The surface that this nanobody covers on the EexN family lipoprotein from Providencia is helical. A pair of glutamates lies beside a hydrophobic patch of leucine and isoleucine, and beyond them runs a stretch of serine, valine and asparagine. All structures and effects on binding described here come from computation rather than experiment.

Target sequence: MSKYFLLVNIIISVITTSGCNDKTSVEWYVNNHDDLVAKYTECLLTDSWHDIACKNVRSAKNHEANELDIQEGLKVAQQELFEIRESLLVSDLNTLSK

Starting nanobody: QVQLQESGGGLVQAGGSLRLSCKASGIILRIYNTTWYRQAPGKERELVALISRRGFIITVDSVKGRFTISRDNVQNTVYLEMNNLKPEDTAVYYCNAVNVKTKSNYWGQGTQVTVSS

The predicted pose of the binder on its target:
């Protein structure tokens, strides 16, 4: 009885805490700006706006848009996107010169 | 003196896994954007995954959730972990390293990946 109740409670706690450890909700991102900026940057670079986590982080970004740490993080994200696009162009040009 | 050496390709059954490695010499991959491309016979080369010098990652939709790019700065190596492989993943896989500021651009020789049904 007690051994199996402990195992069931451990399993249930692990399963139910998946929702408590869900670092993709709007509420999580609003309260965790480092995660917000990192996920928003990933979504921007991959153009994955159909994913629920990307929809949620966009909502959180819009809510937090006037915060200075968000503004700086988004500026860095746009610079990274530009650099990646340039990197892919360089790859194509030098392939032709091979 | 700059070399990118791909390894880890081979023949695998559908559903299987491979890990490709791109080991660099003569450059430090930490300051390069590193990209895996693939080219199947008769098709154009296509982007698979990119890891930027700052560590941002792009993975194309056709392999998202199955392929993972990573970098080990100590080993000066970029990896492509490929899981749940499908016959359409059959191609030569190429490692490419670019420094955007210098316009330096290096390619490996490619490694064959063949996925049988």
């Amino acid at each position: 009885m007690s051994k199996y109740f402990l195992l069931v409670n451990i399993i249930i706690s692990v399963i139910t805490t998946s929702g408590c450890n869900d670092k993709t909700s709007v509420e999580w991102y609003v309260n965790n700006h480092d995660d917000l900026v990192a996920k928003y940057t990933e979504c921007l670079l991959t153009d994955s706006w159909h994913d629920i986590a990307c929809k949620n982080v966009r909502s959180a970004k819009n809510h937090e848009a006037n915060e200075l740490d968000i503004q700086e993080g988004l500026k860095v994200a746009q610079q990274e996107l530009f650099e990646i696009r340039e990197s892919l162009l360089v790859s194509d040009l030098n392939t032709l010169s091979k | 003196q700059v070399q990118l050496q791909e390894s880890g390709g081979g023949l695998v059954q559908a559903g299987g896994s491979l890990r490709l490695s791109c080991k660099a010499s003569g450059i430090i991959l930490r300051i390069y954007n590193t990209t895996w491309y693939r080219q199947a016979p008769g098709k154009e080369r296509e982007l698979v995954a990119l890891i930027s010098r700052r560590g941002f990652i792009i993975t194309v939709d056709s392999v998202k959730g199955r392929f993972t790019i990573s970098r080990d700065n100590v080993q000066n190596t970029v990896y492509l972990e490929m899981n749940n492989l499908k016959p359409e993943d059959t191609a030569v896989y190429y490692c490419n390293a670019v420094n955007v500021k210098t316009k330096s651009n290096y390619w490996g020789q490619g490694t064959q990946v063949t996925v049988s049904s």

Residues are numbered sequentially along each chain, not by an antibody scheme. The binder's CDR2 loop meets target Glu80 and Glu83 and the patch formed by target Leu45, Ile84 and Leu88. CDR1 reaches target Ser87, while CDR3 follows the helix as far as target Asn94. Each mutant is made from and compared with the working design, the best nanobody so far, and its substitutions are carried forward only if it improves on that design.

## Mutant 1: Position 58

Ile58→Leu moves the branch point of a side chain that rests against target Leu45 and Ile84. Predicted binding is essentially unchanged. Leucine touches only Leu45, while binder Arg53 gains packing against target Glu83, which may offset the loss.

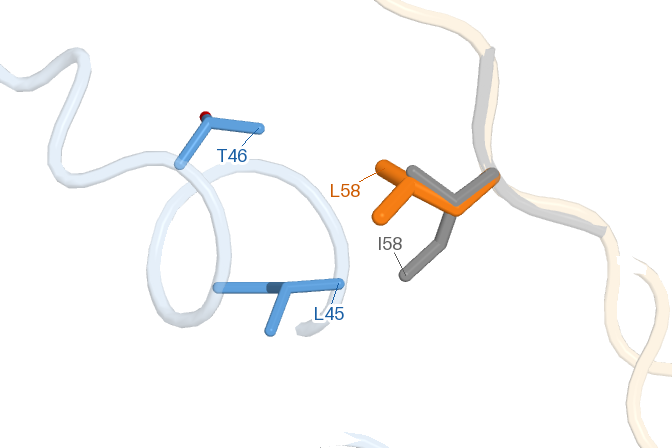
Ile58→Leu near target Leu45 and Thr46, with the old binder laid onto the new pose, the old side chain gray, the new one orange and target residues blue. Each close-up shows one of several predicted models, with close polar atoms joined by dashes; the description keeps to bonds found in a majority of the models.

## Mutant 2: CDR1 and CDR3

The substitutions are Asn33→Ser + Val98→Leu + Lys103→Glu + Asn105→Ile. Asn33 hydrogen-bonds to target Ser87, Val98 covers target Ser87 and Val90, Lys103 only grazes the helix, and Asn105 bonds to the backbone of Val90. The modelled interaction gets much weaker, and the nanobody cannot be placed reliably. Lost hydrogen bonds or crowding at position 98 could be responsible.

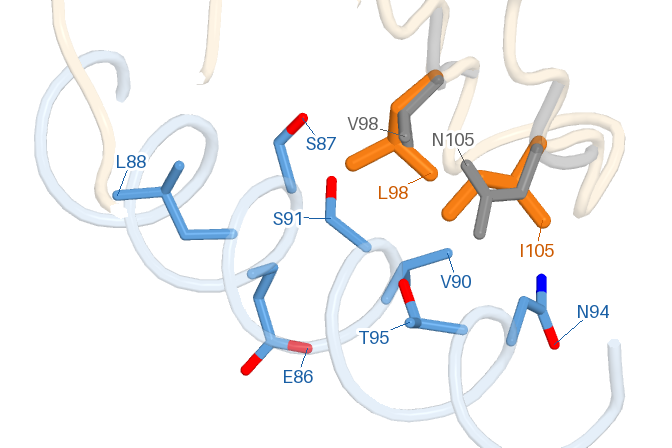
Asn105→Ile + Val98→Leu laid onto the earlier pose, near target Ser87, Val90 and Asn94.

## Mutant 3: Position 52

Ser52→Arg replaces a small residue that hydrogen-bonds to target Glu80 and touches target Ile84. This is predicted to diminish binding sharply, leaving no dependable pose. Although a positive charge complements the nearby glutamates, arginine probably needs more room than this position offers.

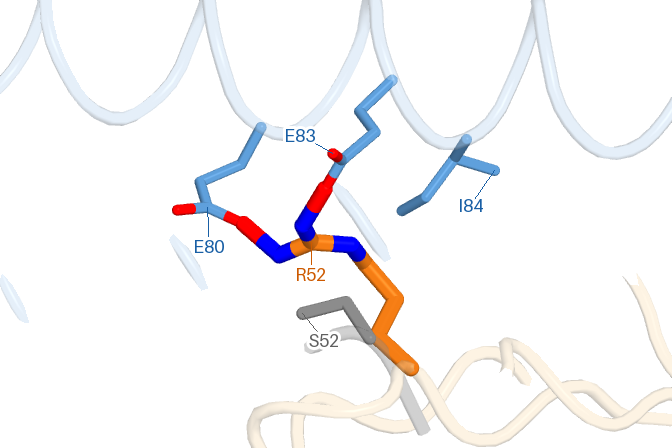
Ser52→Arg beside target Glu80, Glu83 and Ile84.

## Mutant 4: Positions 54 and 98

Arg54→Ile + Val98→Ile alters an arginine salt-bridged to target Glu80 and Glu83, and the valine over target Ser87 and Val90. The modelled interaction gets far weaker, and its geometry is uncertain. Loss of charge pairing is a plausible cause, but cannot be separated from the added bulk at position 98.

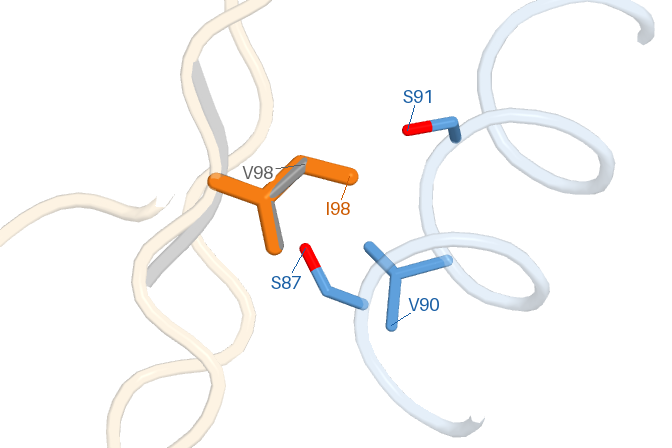
Val98→Ile laid onto the earlier pose, with target Ser87, Val90 and Ser91.

## Mutant 5: Positions 50 and 56

In Leu50→Glu + Phe56→His, the original leucine lies against target Ile84 and Leu88, and the phenylalanine against target Thr41 and Leu45. Predicted binding falls steeply, with no trustworthy arrangement of the chains. The glutamate is the likelier culprit, since burying a carboxylate against hydrocarbon strips away its water without supplying a partner.

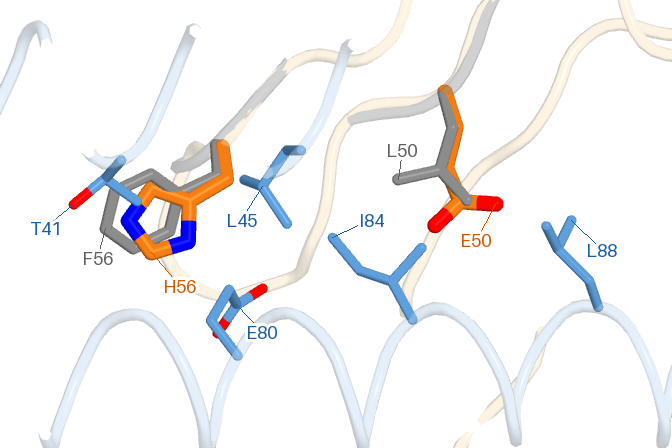
Leu50→Glu + Phe56→His laid onto the earlier pose, near target Leu45, Ile84 and Leu88.

## Mutant 6: Positions 50 and 105

Leu50→Ile + Asn105→Val changes the leucine on target Ile84 and Leu88, and the asparagine bonded to the backbone of target Val90. The modelled interaction holds steady. Ile50 retains Leu88, Val105 touches target Val90 and Asn94, and binder Trp107 gains a hydrogen bond to Asn94. The backbone bond thus appears replaceable.

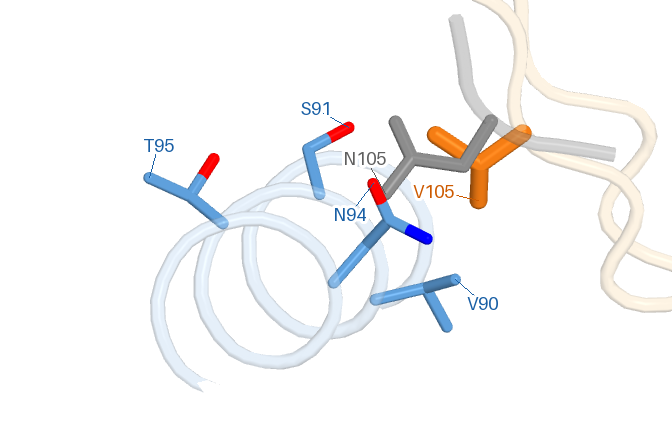
Asn105→Val among target Val90, Ser91, Asn94 and Thr95.

## Mutant 7: CDR1 and CDR2

Asn33→Leu + Leu50→Tyr + Arg53→Ala + Ile58→Val involves the hydrogen bond to target Ser87, a salt bridge to target Glu83, and packing across the hydrophobic patch. The set is predicted to diminish binding. Without a reliable pose the cause stays open, though tyrosine's bulk and the missing charge are candidates.

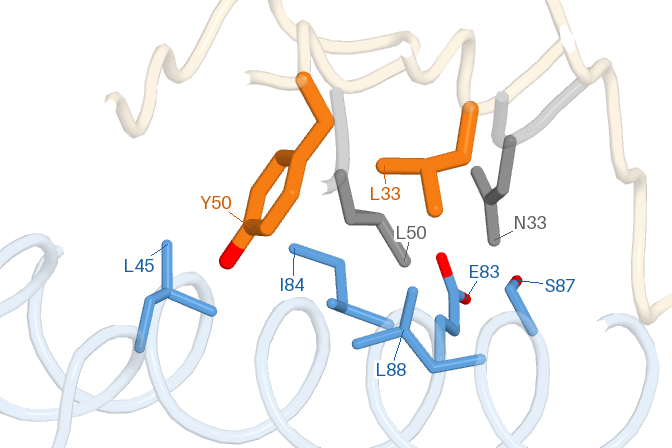
Asn33→Leu + Leu50→Tyr near target Ile84, Ser87 and Leu88.

## Mutant 8: Positions 56 and 57

Phe56→Ile + Ile57→Val exchanges the ring on target Thr41 and Leu45, along with a neighbor that has no lasting target contact. Binding is predicted to stay much the same. Ile56 still reaches Leu45, suggesting that neither the aromatic ring nor the Thr41 contact is essential.

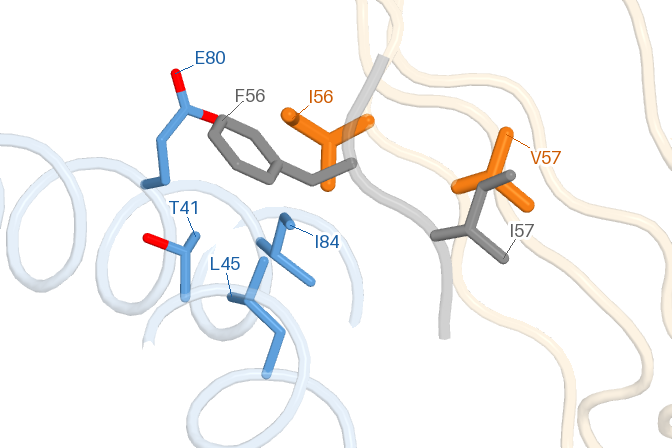
Phe56→Ile + Ile57→Val with target Thr41, Leu45, Glu80 and Ile84.

## Mutant 9: CDR2 and CDR3

This mutant carries Ser52→Lys + Arg54→Ser + Phe56→Tyr + Asn105→Met. Ser52 and Arg54 both engage target Glu80, Phe56 meets target Leu45, and Asn105 bonds to target Val90. The modelled interaction gets much weaker, and no convincing complex emerges. Lysine may crowd position 52, as suspected for arginine, while serine at 54 cannot form salt bridges.

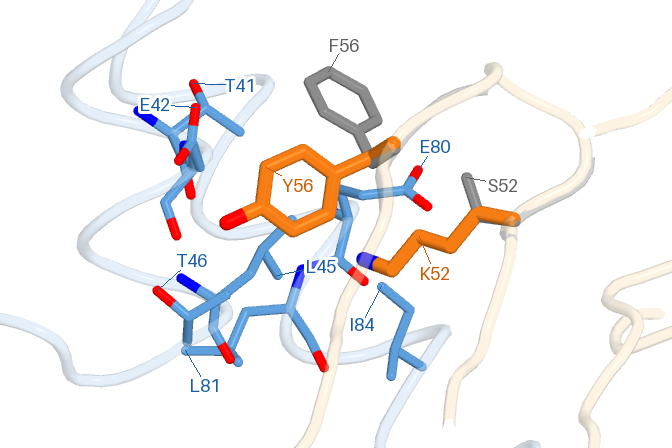
Ser52→Lys + Phe56→Tyr laid onto the earlier pose, near target Thr41, Leu45, Glu80 and Ile84.

## Mutant 10: Positions 54 and 98

Arg54→Gln + Val98→His replaces the arginine bridging target Glu80 and Glu83, and the valine on target Ser87 and Val90. The modelled interaction gets weaker. His98 hydrogen-bonds to Ser87 and binder Tyr37 to target Ser91, but Gln54 merely touches Glu80, and binder Asn105 loses its backbone bond. The new contacts apparently fail to repay those lost.

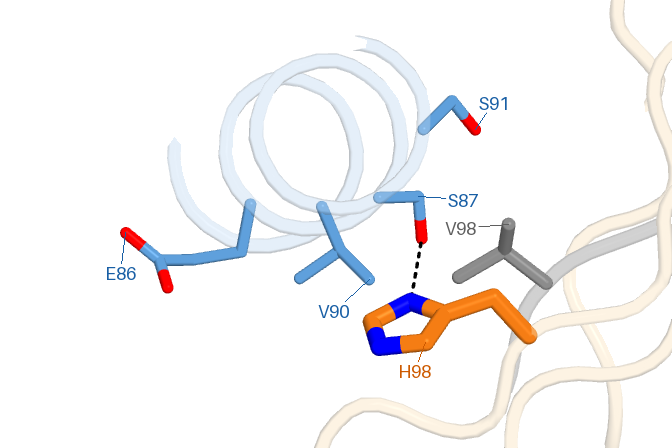
Val98→His beside target Glu86, Ser87, Val90 and Ser91.

## Mutant 11: Positions 33 and 50

With Asn33→Leu + Leu50→Ile, the contacts concerned are the hydrogen bond to target Ser87 and packing against target Ile84 and Leu88. There is little predicted change in binding. Leu33 lies against Ile84 and Ser87, and Ile50 keeps Leu88. In the binder framework, Leu47 also reaches Leu88, and Tyr37 bonds to target Ser91. These gains seem to balance the missing hydrogen bond.

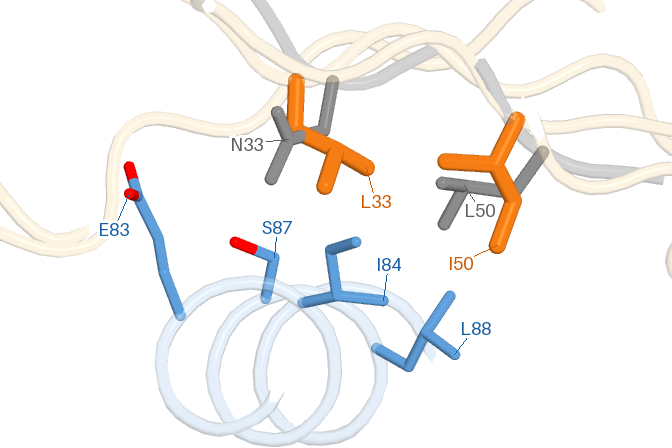
Asn33→Leu + Leu50→Ile with target Glu83, Ile84, Ser87 and Leu88.

## Mutant 12: Positions 52 and 96

Ser52→Asn + Asn96→Ser swaps the residues that hydrogen-bond to target Glu80 and Ser91, respectively. The swap is predicted to diminish binding and leaves the pose in doubt. Both side chains remain polar, but hydrogen bonds depend on reach: one may now be too long and the other too short.

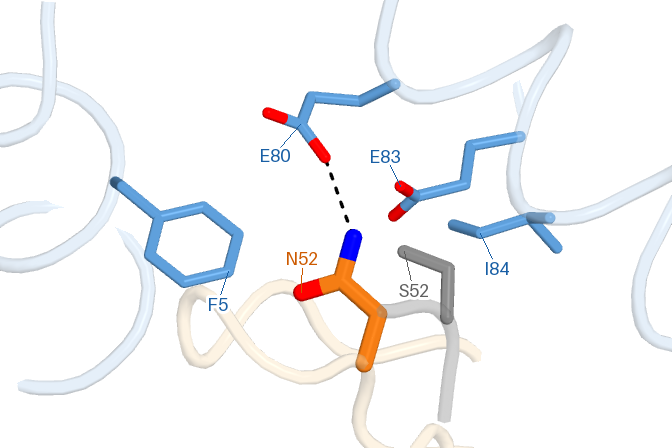
Ser52→Asn near target Glu80, Glu83 and Ile84.

## Mutant 13: Position 56

Phe56→Pro puts a compact ring in place of the aromatic one on target Thr41 and Leu45. The modelled interaction gets stronger, and this mutant becomes the working design. Pro56 touches target Leu45 and Glu80, and binder Asn33 gains a hydrogen bond to target Glu83. Proline restricts the backbone and may settle CDR2 in a suitable shape.

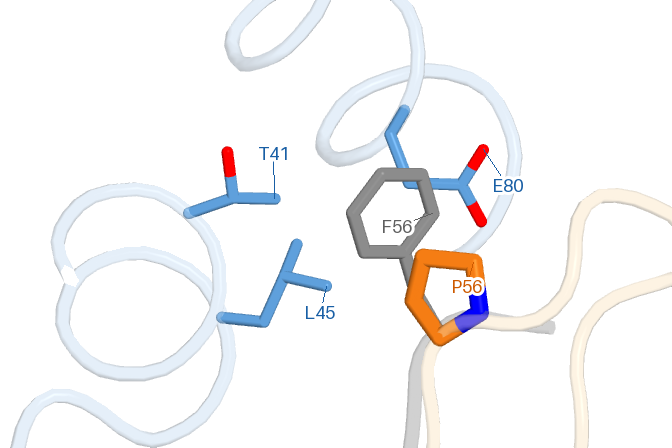
Phe56→Pro beside target Thr41, Leu45 and Glu80.

## Mutant 14: Positions 53 and 98

Arg53→Ser + Val98→Ile affects a salt bridge to target Glu83 and a valine that now touches target Ser87, Val90 and Ser91. Predicted binding drops greatly, and the new contacts cannot be assigned with confidence. As in mutant 4, a lost arginine accompanies a larger residue at 98, so either could be at fault.

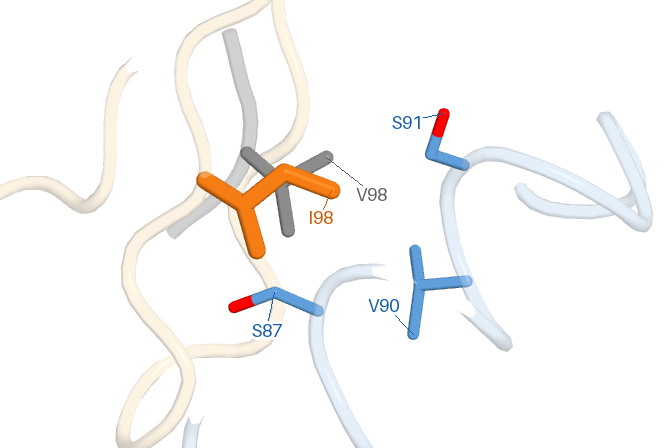
Val98→Ile facing target Ser87, Val90 and Ser91.

## Mutant 15: Positions 53 and 98 again

Arg53→Gln + Val98→Ala changes the same partners of target Glu83 and of target Ser87, Val90 and Ser91. The modelled interaction again gets far weaker, without a well-defined pose. Alanine may leave a gap against the helix, although removal of Arg53 could account for both this result and the previous one.

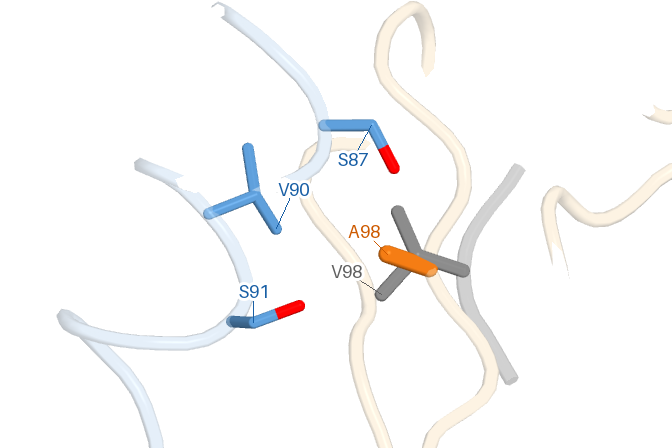
Val98→Ala facing target Ser87, Val90 and Ser91.

## Mutant 16: Positions 56 and 58

Pro56→His + Ile58→Leu replaces the proline on target Leu45 and Glu80, and the isoleucine on target Leu45 and Ile84. The pair is predicted to boost binding and enters the working design. His56 touches target Thr41, Leu45 and Glu80 and hydrogen-bonds to the glutamate. Leu58 preserves the isoleucine's contacts, while binder Asn33 loses its bond to target Glu83. Because Ile58→Leu alone is neutral in the starting design, histidine's combination of packing and hydrogen bonding is a plausible explanation, but the two substitutions may cooperate.

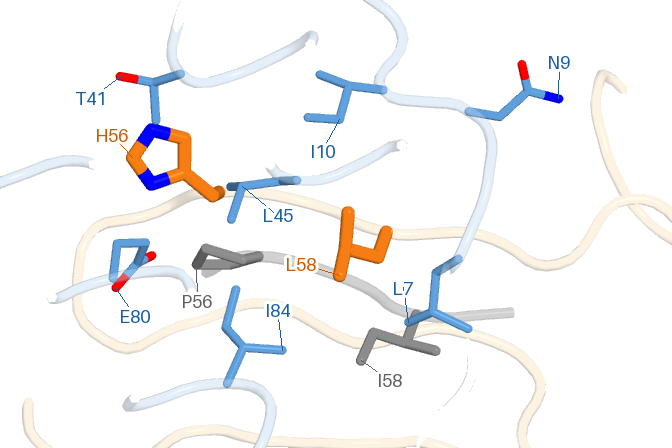
Pro56→His + Ile58→Leu near target Thr41, Leu45, Glu80 and Ile84.

## Mutant 17: Positions 57 and 105

In Ile57→Pro + Asn105→Leu, the isoleucine has no persistent target contact, while the asparagine bonds to the backbone of target Val90 and touches target Asn94. The modelled interaction gets stronger, and both substitutions are kept. Leu105 rests on Asn94, and Pro57 stays off the target. Binder Asn33 gains a hydrogen bond to the backbone of target Glu83, and binder Tyr37 one to target Asp92, yet binder Arg54 loses its salt bridges. Such scattered changes suggest a reseating of the nanobody that cannot be credited to either substitution alone.

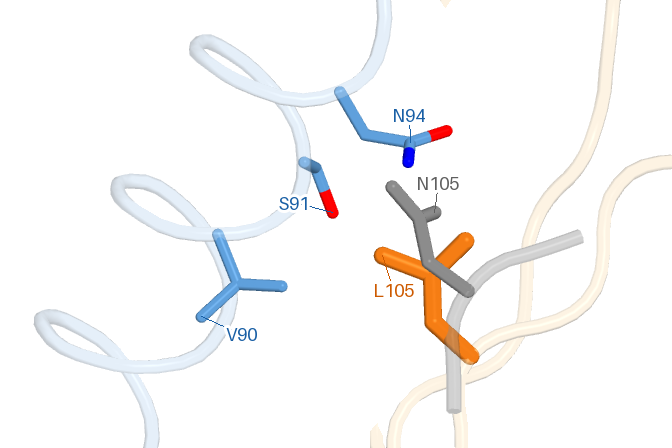
Asn105→Leu beside target Val90, Ser91 and Asn94.

## Mutant 18: Across the CDRs

Of the residues replaced in Ile28→Ser + Ile31→Thr + Arg53→Tyr + Thr102→Ile, only Arg53 consistently meets the target, through its salt bridge to Glu83. The combination is predicted to boost binding and is carried forward. Tyr53 lies against target Glu80 and Glu83, binder Arg54 regains its salt bridge to Glu80, and binder Val98 and Lys101 pick up contacts with target Val90 and Glu83, respectively. The ring may make up for the lost charge by covering the glutamates' methylene groups, though the other substitutions could contribute indirectly.

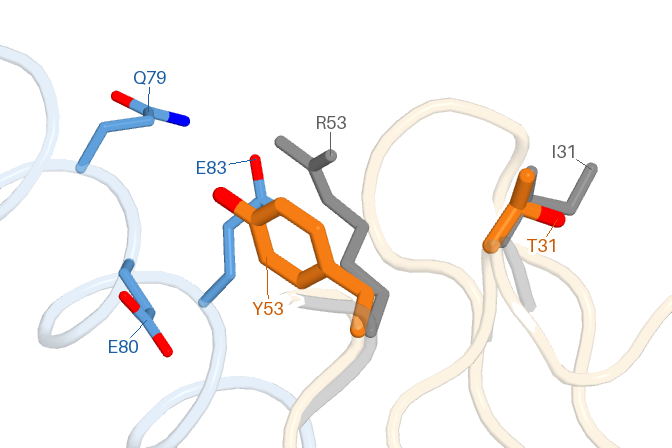
Arg53→Tyr + Ile31→Thr with target Gln79, Glu80 and Glu83.

## What the target wants

Mutant 18 is the best design overall, with far stronger predicted binding than the starting nanobody. It carries Ile28→Ser + Ile31→Thr + Arg53→Tyr + Phe56→His + Ile57→Pro + Ile58→Leu + Thr102→Ile + Asn105→Leu.

Final sequence: QVQLQESGGGLVQAGGSLRLSCKASGISLRTYNTTWYRQAPGKERELVALISYRGHPLTVDSVKGRFTISRDNVQNTVYLEMNNLKPEDTAVYYCNAVNVKIKSLYWGQGTQVTVSS

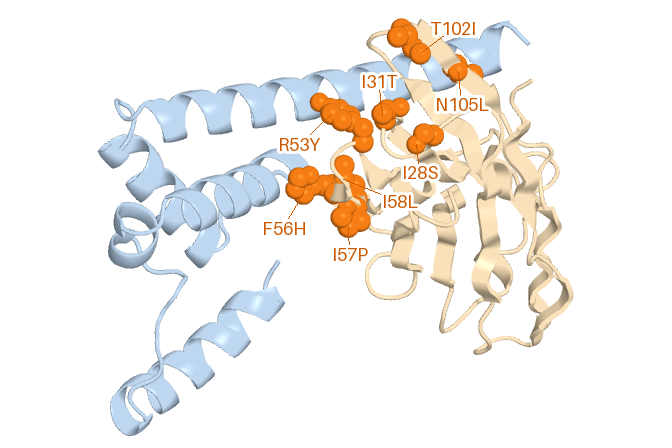
The whole final complex, with the target pale blue, the binder pale orange and side chains that differ from the start as orange spheres.

Around target Glu80 and Glu83, the predictions favor a mixture of hydrogen bonding, charge and packing from the binder: a small serine at 52, tyrosine or arginine at 53, arginine at 54 and histidine at 56. Over target Leu45, Ile84 and Leu88, they favor leucine or isoleucine at binder positions 50 and 58. Proline at 57 may help shape this loop.

Along target Ser87 to Asn94, the favored binder keeps Val98 and Val100 for packing, with Asn33, Asn96 and framework Trp107 for hydrogen bonds. Position 105 accepts an aliphatic residue, and position 33 tolerates leucine.

The predictions argue most directly against a long side chain at binder position 52. They also disfavor glutamate or tyrosine at 50, alanine, serine or glutamine at 53, and replacement of Arg54, Asn96 or Val98, although these warnings rest on mutants with several substitutions at once.